Substitutions in a minibinder against a Bacteroidales TIR domain protein

The target was a Toll/interleukin-1 receptor (TIR) domain-containing protein from Bacteroidales.

Target sequence: MPNPDIPIDDKANPNPDEMDHQVFISYSRKDSEAVRPICGILNELNVKYWIDIDGIYSGDNYKEIIGHAIKETDLVLFVSSVNSNSSKNVTKEIGLADKYGKTIIPVRLDNSPYNPKIDYDLNSIDCIDISGGNPEMYEKLRKTVRARLVISCSSTKK

Starting binder sequence: QPRVASPAEVAELRAIIRQVRRGLPDMPELGRKNARNVMRLYLKYRGLRFTRAQFAEINRAIETGQ

Co-folded model of the target and the binder:
């Protein structure tokens, strides 16, 4: 009978590389309803993603984990709203993504201005405006994500 | 090579996972997905692996949010 204190073999332990996320979603917890259709699109694309939960964690160990998640991602979706643009955590995540040279796609929920700390870096970047619920803009989001990830991960098959 | 996680590291990771799950109460499958990503990054960047008992405890926390 297996001893519960013996390490499981390497193939049975979680494989850190197999669970790497391709997309990091930076959003305010106050916008969780608007994020659901975005996640639905990623699920349909069979895309691995991380979604950061603004305002839930404060420990240094969690901040380190978030930094690694952003550094490992292929694409950052910034869910832009009055809530996220007033969030220190969200704006720090976007600043970090920019520092690491990550592709950032702003997905706008409203017409709020970007936080001044990230505004210069984002105003030259095309955004996807889903504030009106237009199905065409959700399709543009799907195509944009697919195009960016095909460039990054097309050699990996499961 | 990965070392076995200490009891303190398992407790810390479990606490983080519970907060992830509590932060997404209306989207439990997304909460589970986030929690699994937290687990894997925690293991990767600290060079850790689990015993069978540790993995069972962490996976239960991921699945139930408890």

All structures and outcomes here were computed, and none was tested experimentally.

The first step combined the binder substitutions V20I and L30I and was predicted to be neutral. I20 kept target I53 but lost Y57, while I30 kept target I51 and exchanged Y49 for C39. These similar hydrophobic side chains apparently just traded partners, and the starting design remained the baseline.

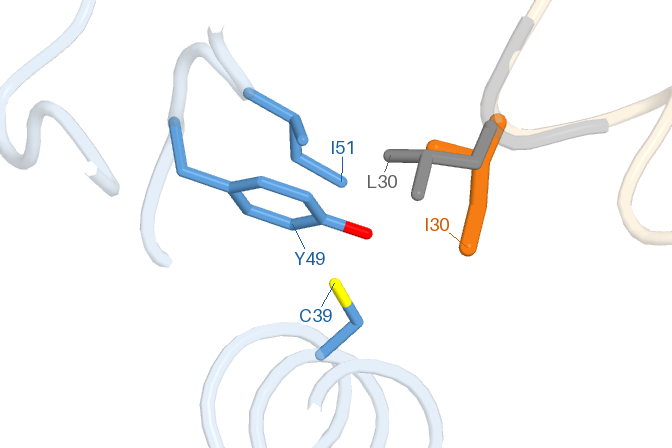
L30I beside target C39, Y49 and I51, with the old side chain gray, the new one orange and target residues blue. Throughout, dashed lines are the polar contacts of just the one model drawn; a bond that most other predictions lack is treated as absent in the text.

Y45I came next, and predicted affinity was higher. The tyrosine had packed against target H68 and E72 and hydrogen-bonded to E72. Isoleucine gave up E72 but lay against target E64, I65 and H68, suggesting that compact nonpolar packing on this helix was worth more than the hydrogen bond. Y45I entered the baseline.

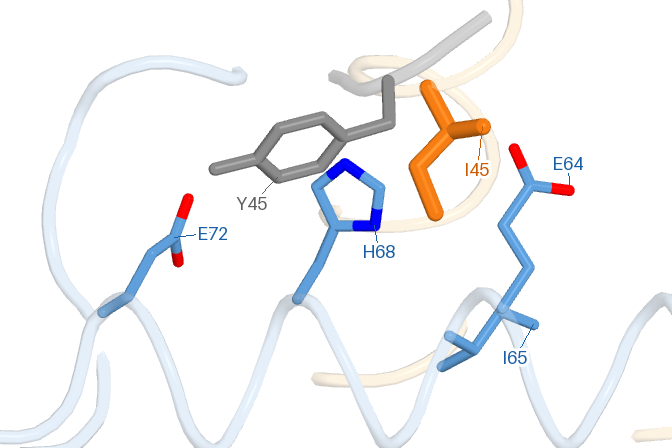
Y45I with target E64, I65, H68 and E72.

R46K left predicted affinity essentially unchanged and was not kept. Arginine in the binder's second helix had made a hydrogen bond to target N61 and a salt bridge with E64, whereas lysine only grazed N61. Those polar links may have contributed little.

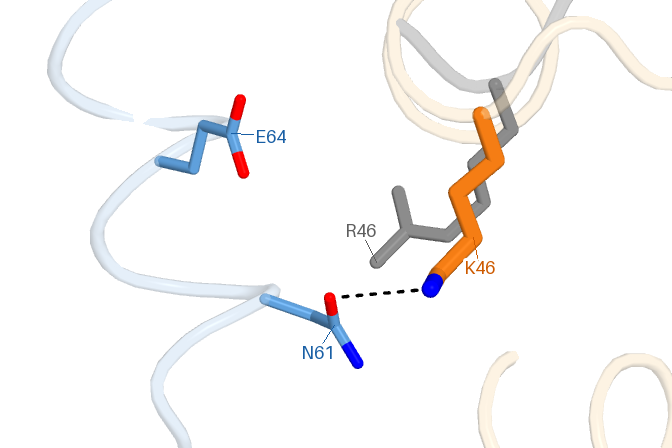
R46K with target N61 and E64.

Y42E was expected to reduce affinity sharply. Glutamate hydrogen-bonded to target Y57, but the tyrosine's packing on I65 disappeared, as did the hydrogen bonds from binder E12 and R46 to target N61. Placing a charge beside a hydrophobic surface was probably costly, and Y42 stayed.

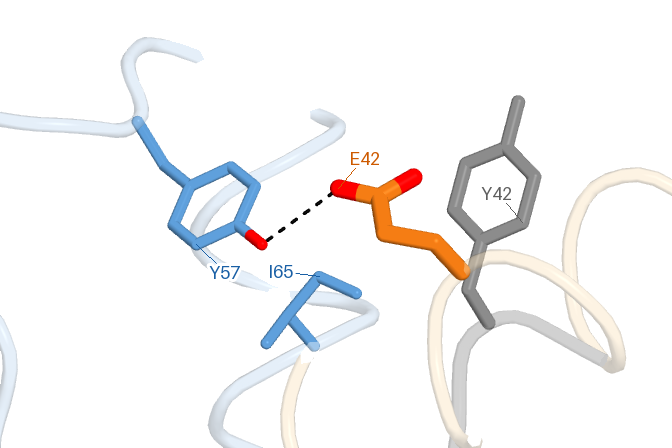
Y42E with target Y57 and I65.

L41I was predicted to be neutral and was set aside. Isoleucine preserved the leucine's contacts with target W50, I65 and A69 and added M19 and H68. Meanwhile, binder K44 lost its salt bridge to target E72, and binder I45 lost target I65, perhaps cancelling the gain.

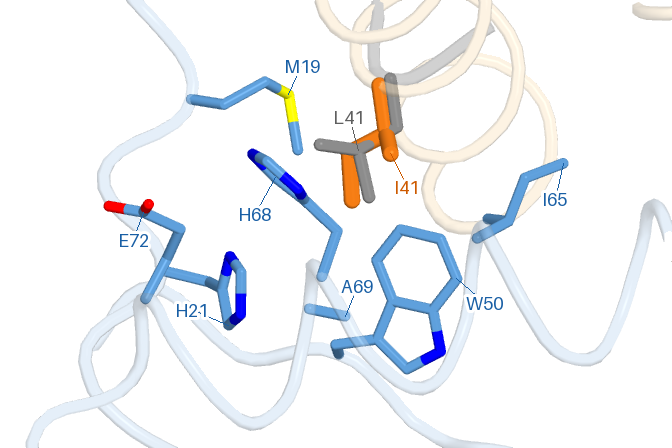
L41I with target M19, W50, I65, H68 and A69.

Pairing E12S with N37M made no appreciable difference to predicted affinity. In the first helix, serine retained the hydrogen bond to target N61 without the glutamate's packing. Methionine stayed on target W50 and also reached Y49. Neither was carried forward.

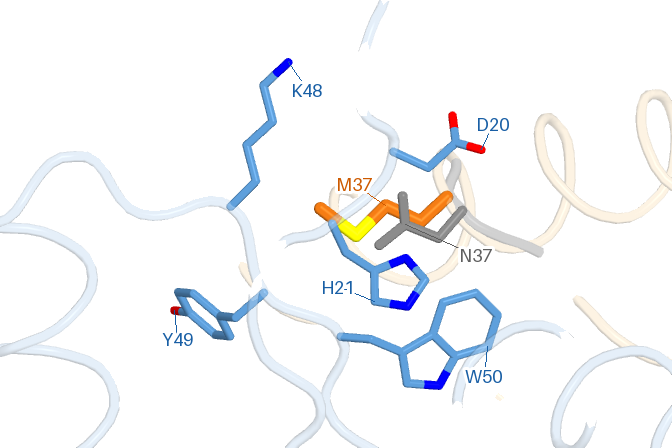
N37M with target Y49, W50 and nearby residues.

With G23Q and K33W together, predicted affinity was lower. Both original residues had scarcely met the target. Q23 now packed on target I53 and I56 and hydrogen-bonded to the D54 backbone, and W33 bonded to the backbone of target Y49. Binder D26 lost a backbone hydrogen bond with target R36, but the contacts did not clearly explain the decline. Both were dropped.

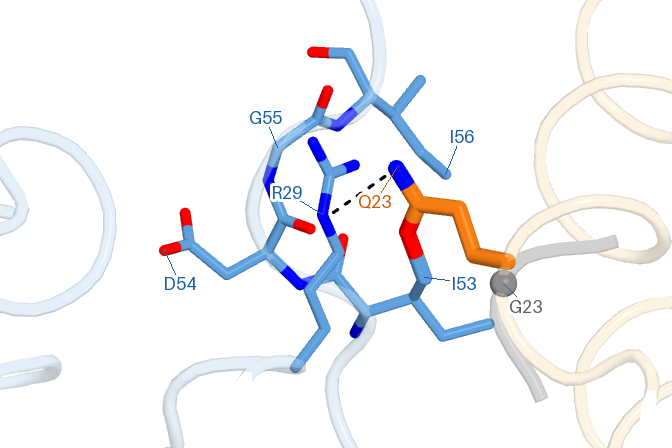
G23Q with the target loop from I53 to I56, and R29.

Q19R was predicted to be deleterious and was rejected. Glutamine had rested on target I56 and Y57, while arginine touched only G55, and binder I16 also lost target Y57. The longer, charged side chain seemed a poor match for this hydrophobic loop.

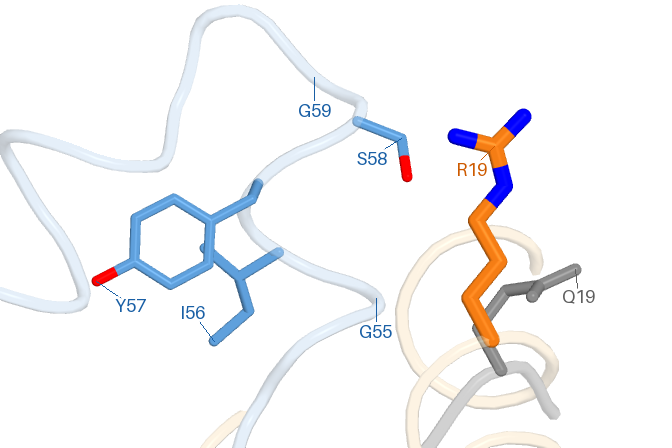
Q19R with target G55, I56 and Y57.

V38M was expected to reduce affinity, so valine stayed. Methionine kept the contacts with target W50 and I65 and added Y62. The loss was not evident from the contacts, although a long, flexible side chain may have fitted less comfortably among these bulky residues.

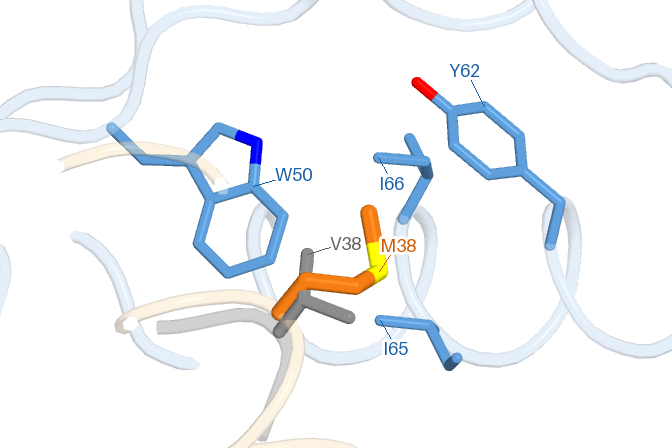
V38M with target W50, Y62, I65 and I66.

For I16K with L41F, predicted affinity was far lower, and no reliable binding arrangement emerged. Binder I16 had packed on target Y57, and binder L41 on target W50, I65 and A69. Either the new charge or the larger ring could have disrupted that packing, and this discarded pair could not distinguish them.

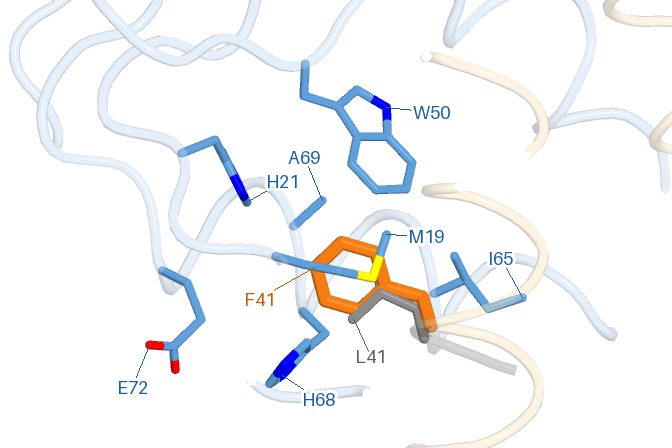
L41F with target W50, I65, A69 and nearby residues.

The combination of I16V and R40Y was predicted to be deleterious. Position 16 shifted from target Y57 to Y62. R40 had hydrogen-bonded to the backbone of target P16 and E18 and formed a salt bridge with E72, while tyrosine only packed along the loop around P14 to M19. Losing those polar interactions was a plausible cause, though I16V could have contributed. Neither was retained.

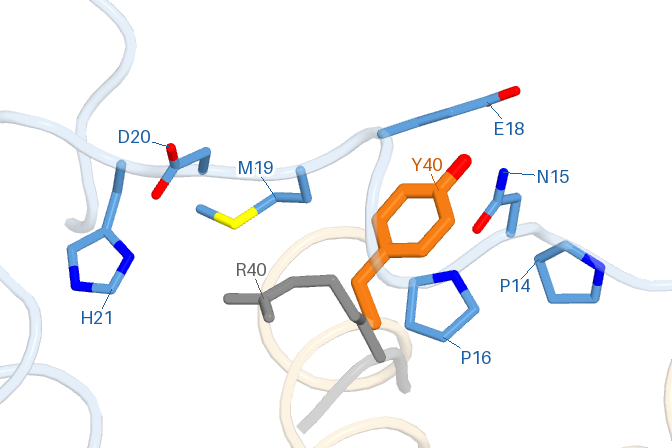
R40Y with target P14, N15, P16, E18 and M19.

F55A, in the third helix, had little effect on predicted affinity and was not adopted. The ring had packed on target P14, and alanine merely brushed D9 and A12. Other binder residues picked up contacts on this loop, so the ring appeared dispensable.

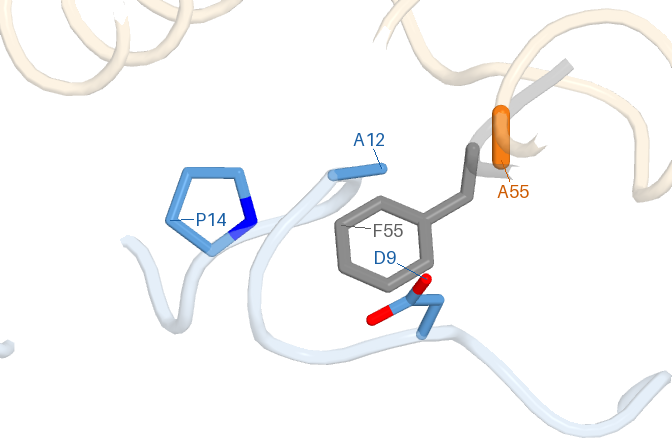
F55A with target D9, A12 and P14.

E12R with R22N was predicted to be neutral, leaving the baseline as it was. R12 packed on target N61 without the glutamate's hydrogen bond, and position 22 went from no stable contact to grazing target R29. Tolerance of a charge reversal suggested that position 12 did not need to be acidic.

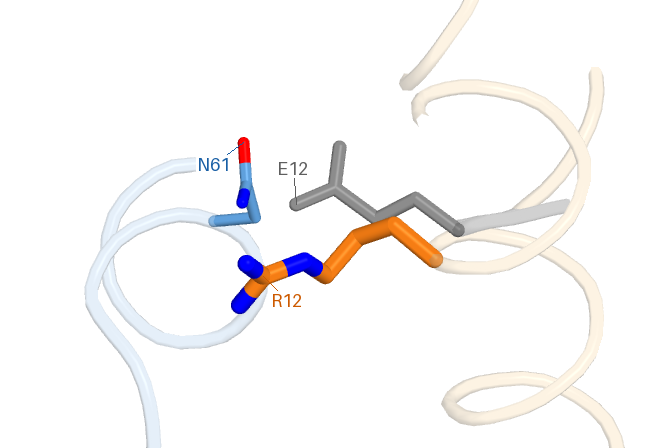
E12R with target N61.

K33L and N34Q together were expected to enhance affinity. Leucine packed on target Y49, which lysine had hardly reached. Glutamine preserved the asparagine's packing on target I51 and its hydrogen bond to that backbone, and added W50. Binder N37 also gained a hydrogen bond to the target Y49 backbone. A closer fit along this strand probably helped, though neither substitution could be credited alone. Both joined the baseline.

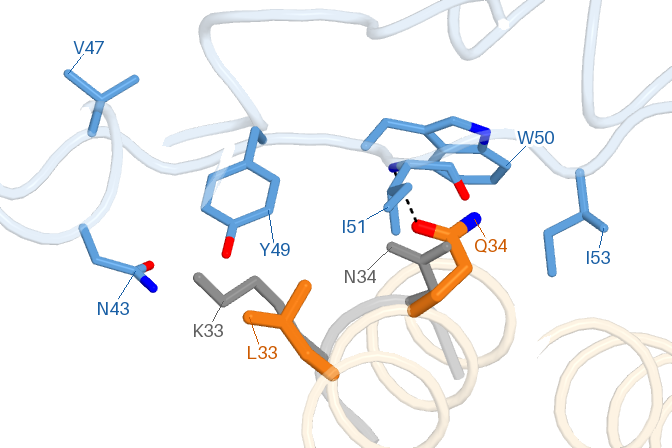
N34Q and K33L with target Y49, W50, I51 and nearby residues.

Predicted affinity held steady with F55W. Phenylalanine had by then been resting on target A12, and tryptophan lay on P14 instead. As with alanine, side-chain size seemed to matter little here, and F55 was kept.

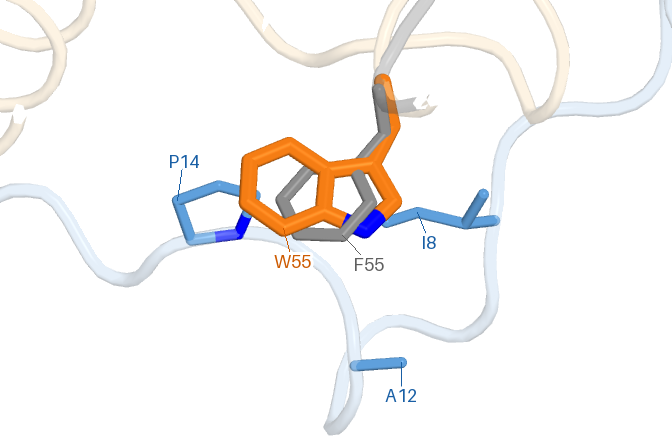
F55W with target I8, A12 and P14.

M39R was predicted to be beneficial and was carried forward. Methionine had packed on target P14, yet arginine made no persistent target contact. Binder R40 and L43 also left P14, and R40 gained salt bridges with target D20 and E72. The benefit was probably indirect, through repositioning of R40 or added positive charge near an acidic region.

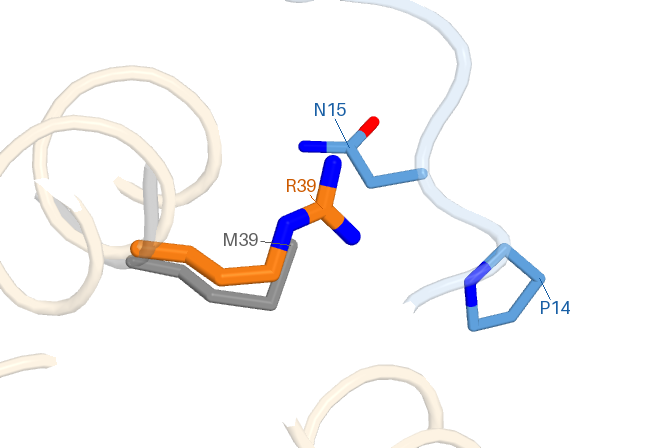
M39R with target P14 and N15.

Q34S gave a much lower predicted affinity and was discarded. Serine lost the packing on target W50 and I51 and the hydrogen bond to the I51 backbone, and binder L30 lost that isoleucine too. Asparagine and glutamine had both made this bond, so serine was probably too short to secure the strand.

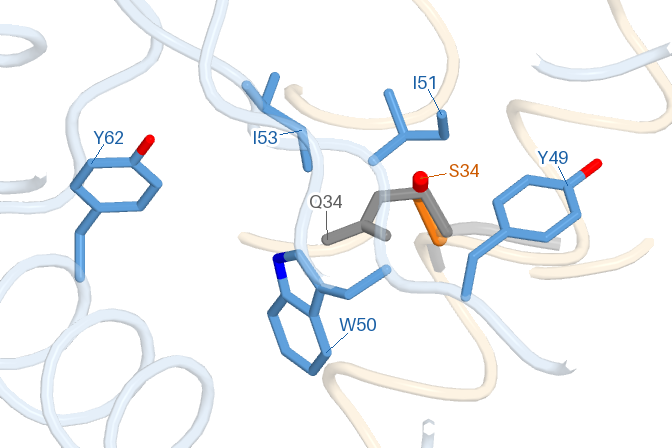
Q34S with target Y49, W50, I51, I53 and Y62.

R22K with L41F was predicted to be neutral and was not kept. K22 made no lasting target contact, where arginine had grazed R29. F41 lost target I65, kept W50, H68 and A69, and added D20, H21 and E72, while binder R40 lost its links to target H21 and E72. This tolerance made I16K the likelier cause of the earlier predicted loss, although the baselines differed.

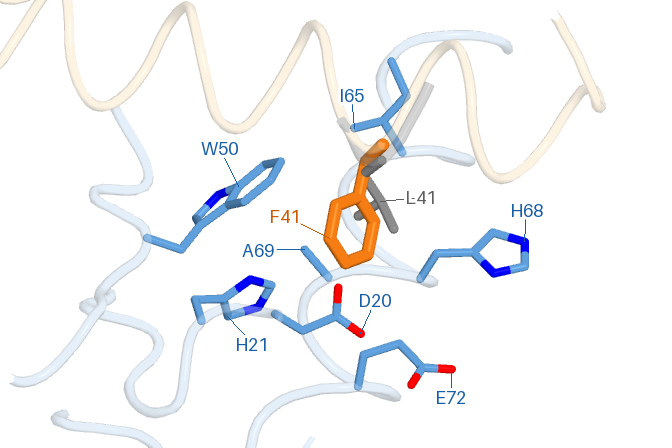
L41F with target D20, H21, W50, I65, H68, A69 and E72.

The best design carried K33L, N34Q, M39R and Y45I. Its predicted affinity was far higher than that of the start, and its interface was modelled with confidence.

Final binder sequence: QPRVASPAEVAELRAIIRQVRRGLPDMPELGRLQARNVRRLYLKIRGLRFTRAQFAEINRAIETGQ

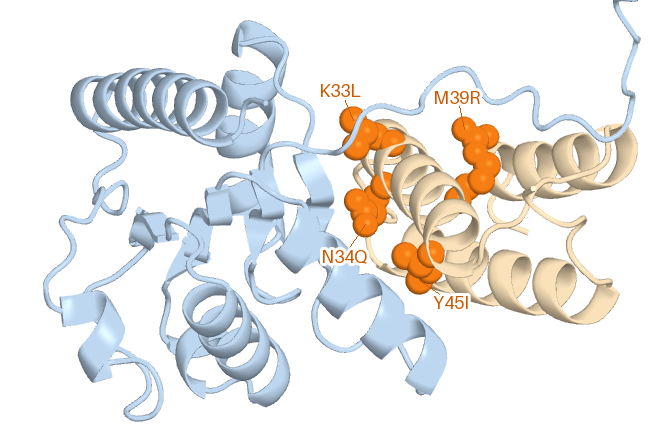
The final complex, with the target pale blue, the binder pale orange and side chains that differ from the start as orange spheres.

The predictions favored an interface carried by the binder's second helix. Against the target's Y49 to I51 strand, they favored hydrophobic residues at binder positions 30 and 33, an amide at 34 long enough to reach the backbone, and a compact valine at 38. Against the target helix bearing I65 and H68, they favored isoleucine at binder position 45 and a hydrophobic residue at 41, whose shape could vary. Arginine at 39 was preferred to methionine, with binder R40 and K44 meeting target D20 and E72. The first helix added nonpolar packing through positions 16 and 20, while positions 12, 22, 46 and 55 tolerated the changes tried.

The substitutions to avoid, by these predictions, were glutamate at binder position 42, serine at 34, arginine at 19, methionine at 38 and probably lysine at 16. The pairs G23Q with K33W and I16V with R40Y were also disfavored. Extra contacts alone did not reliably raise predicted affinity.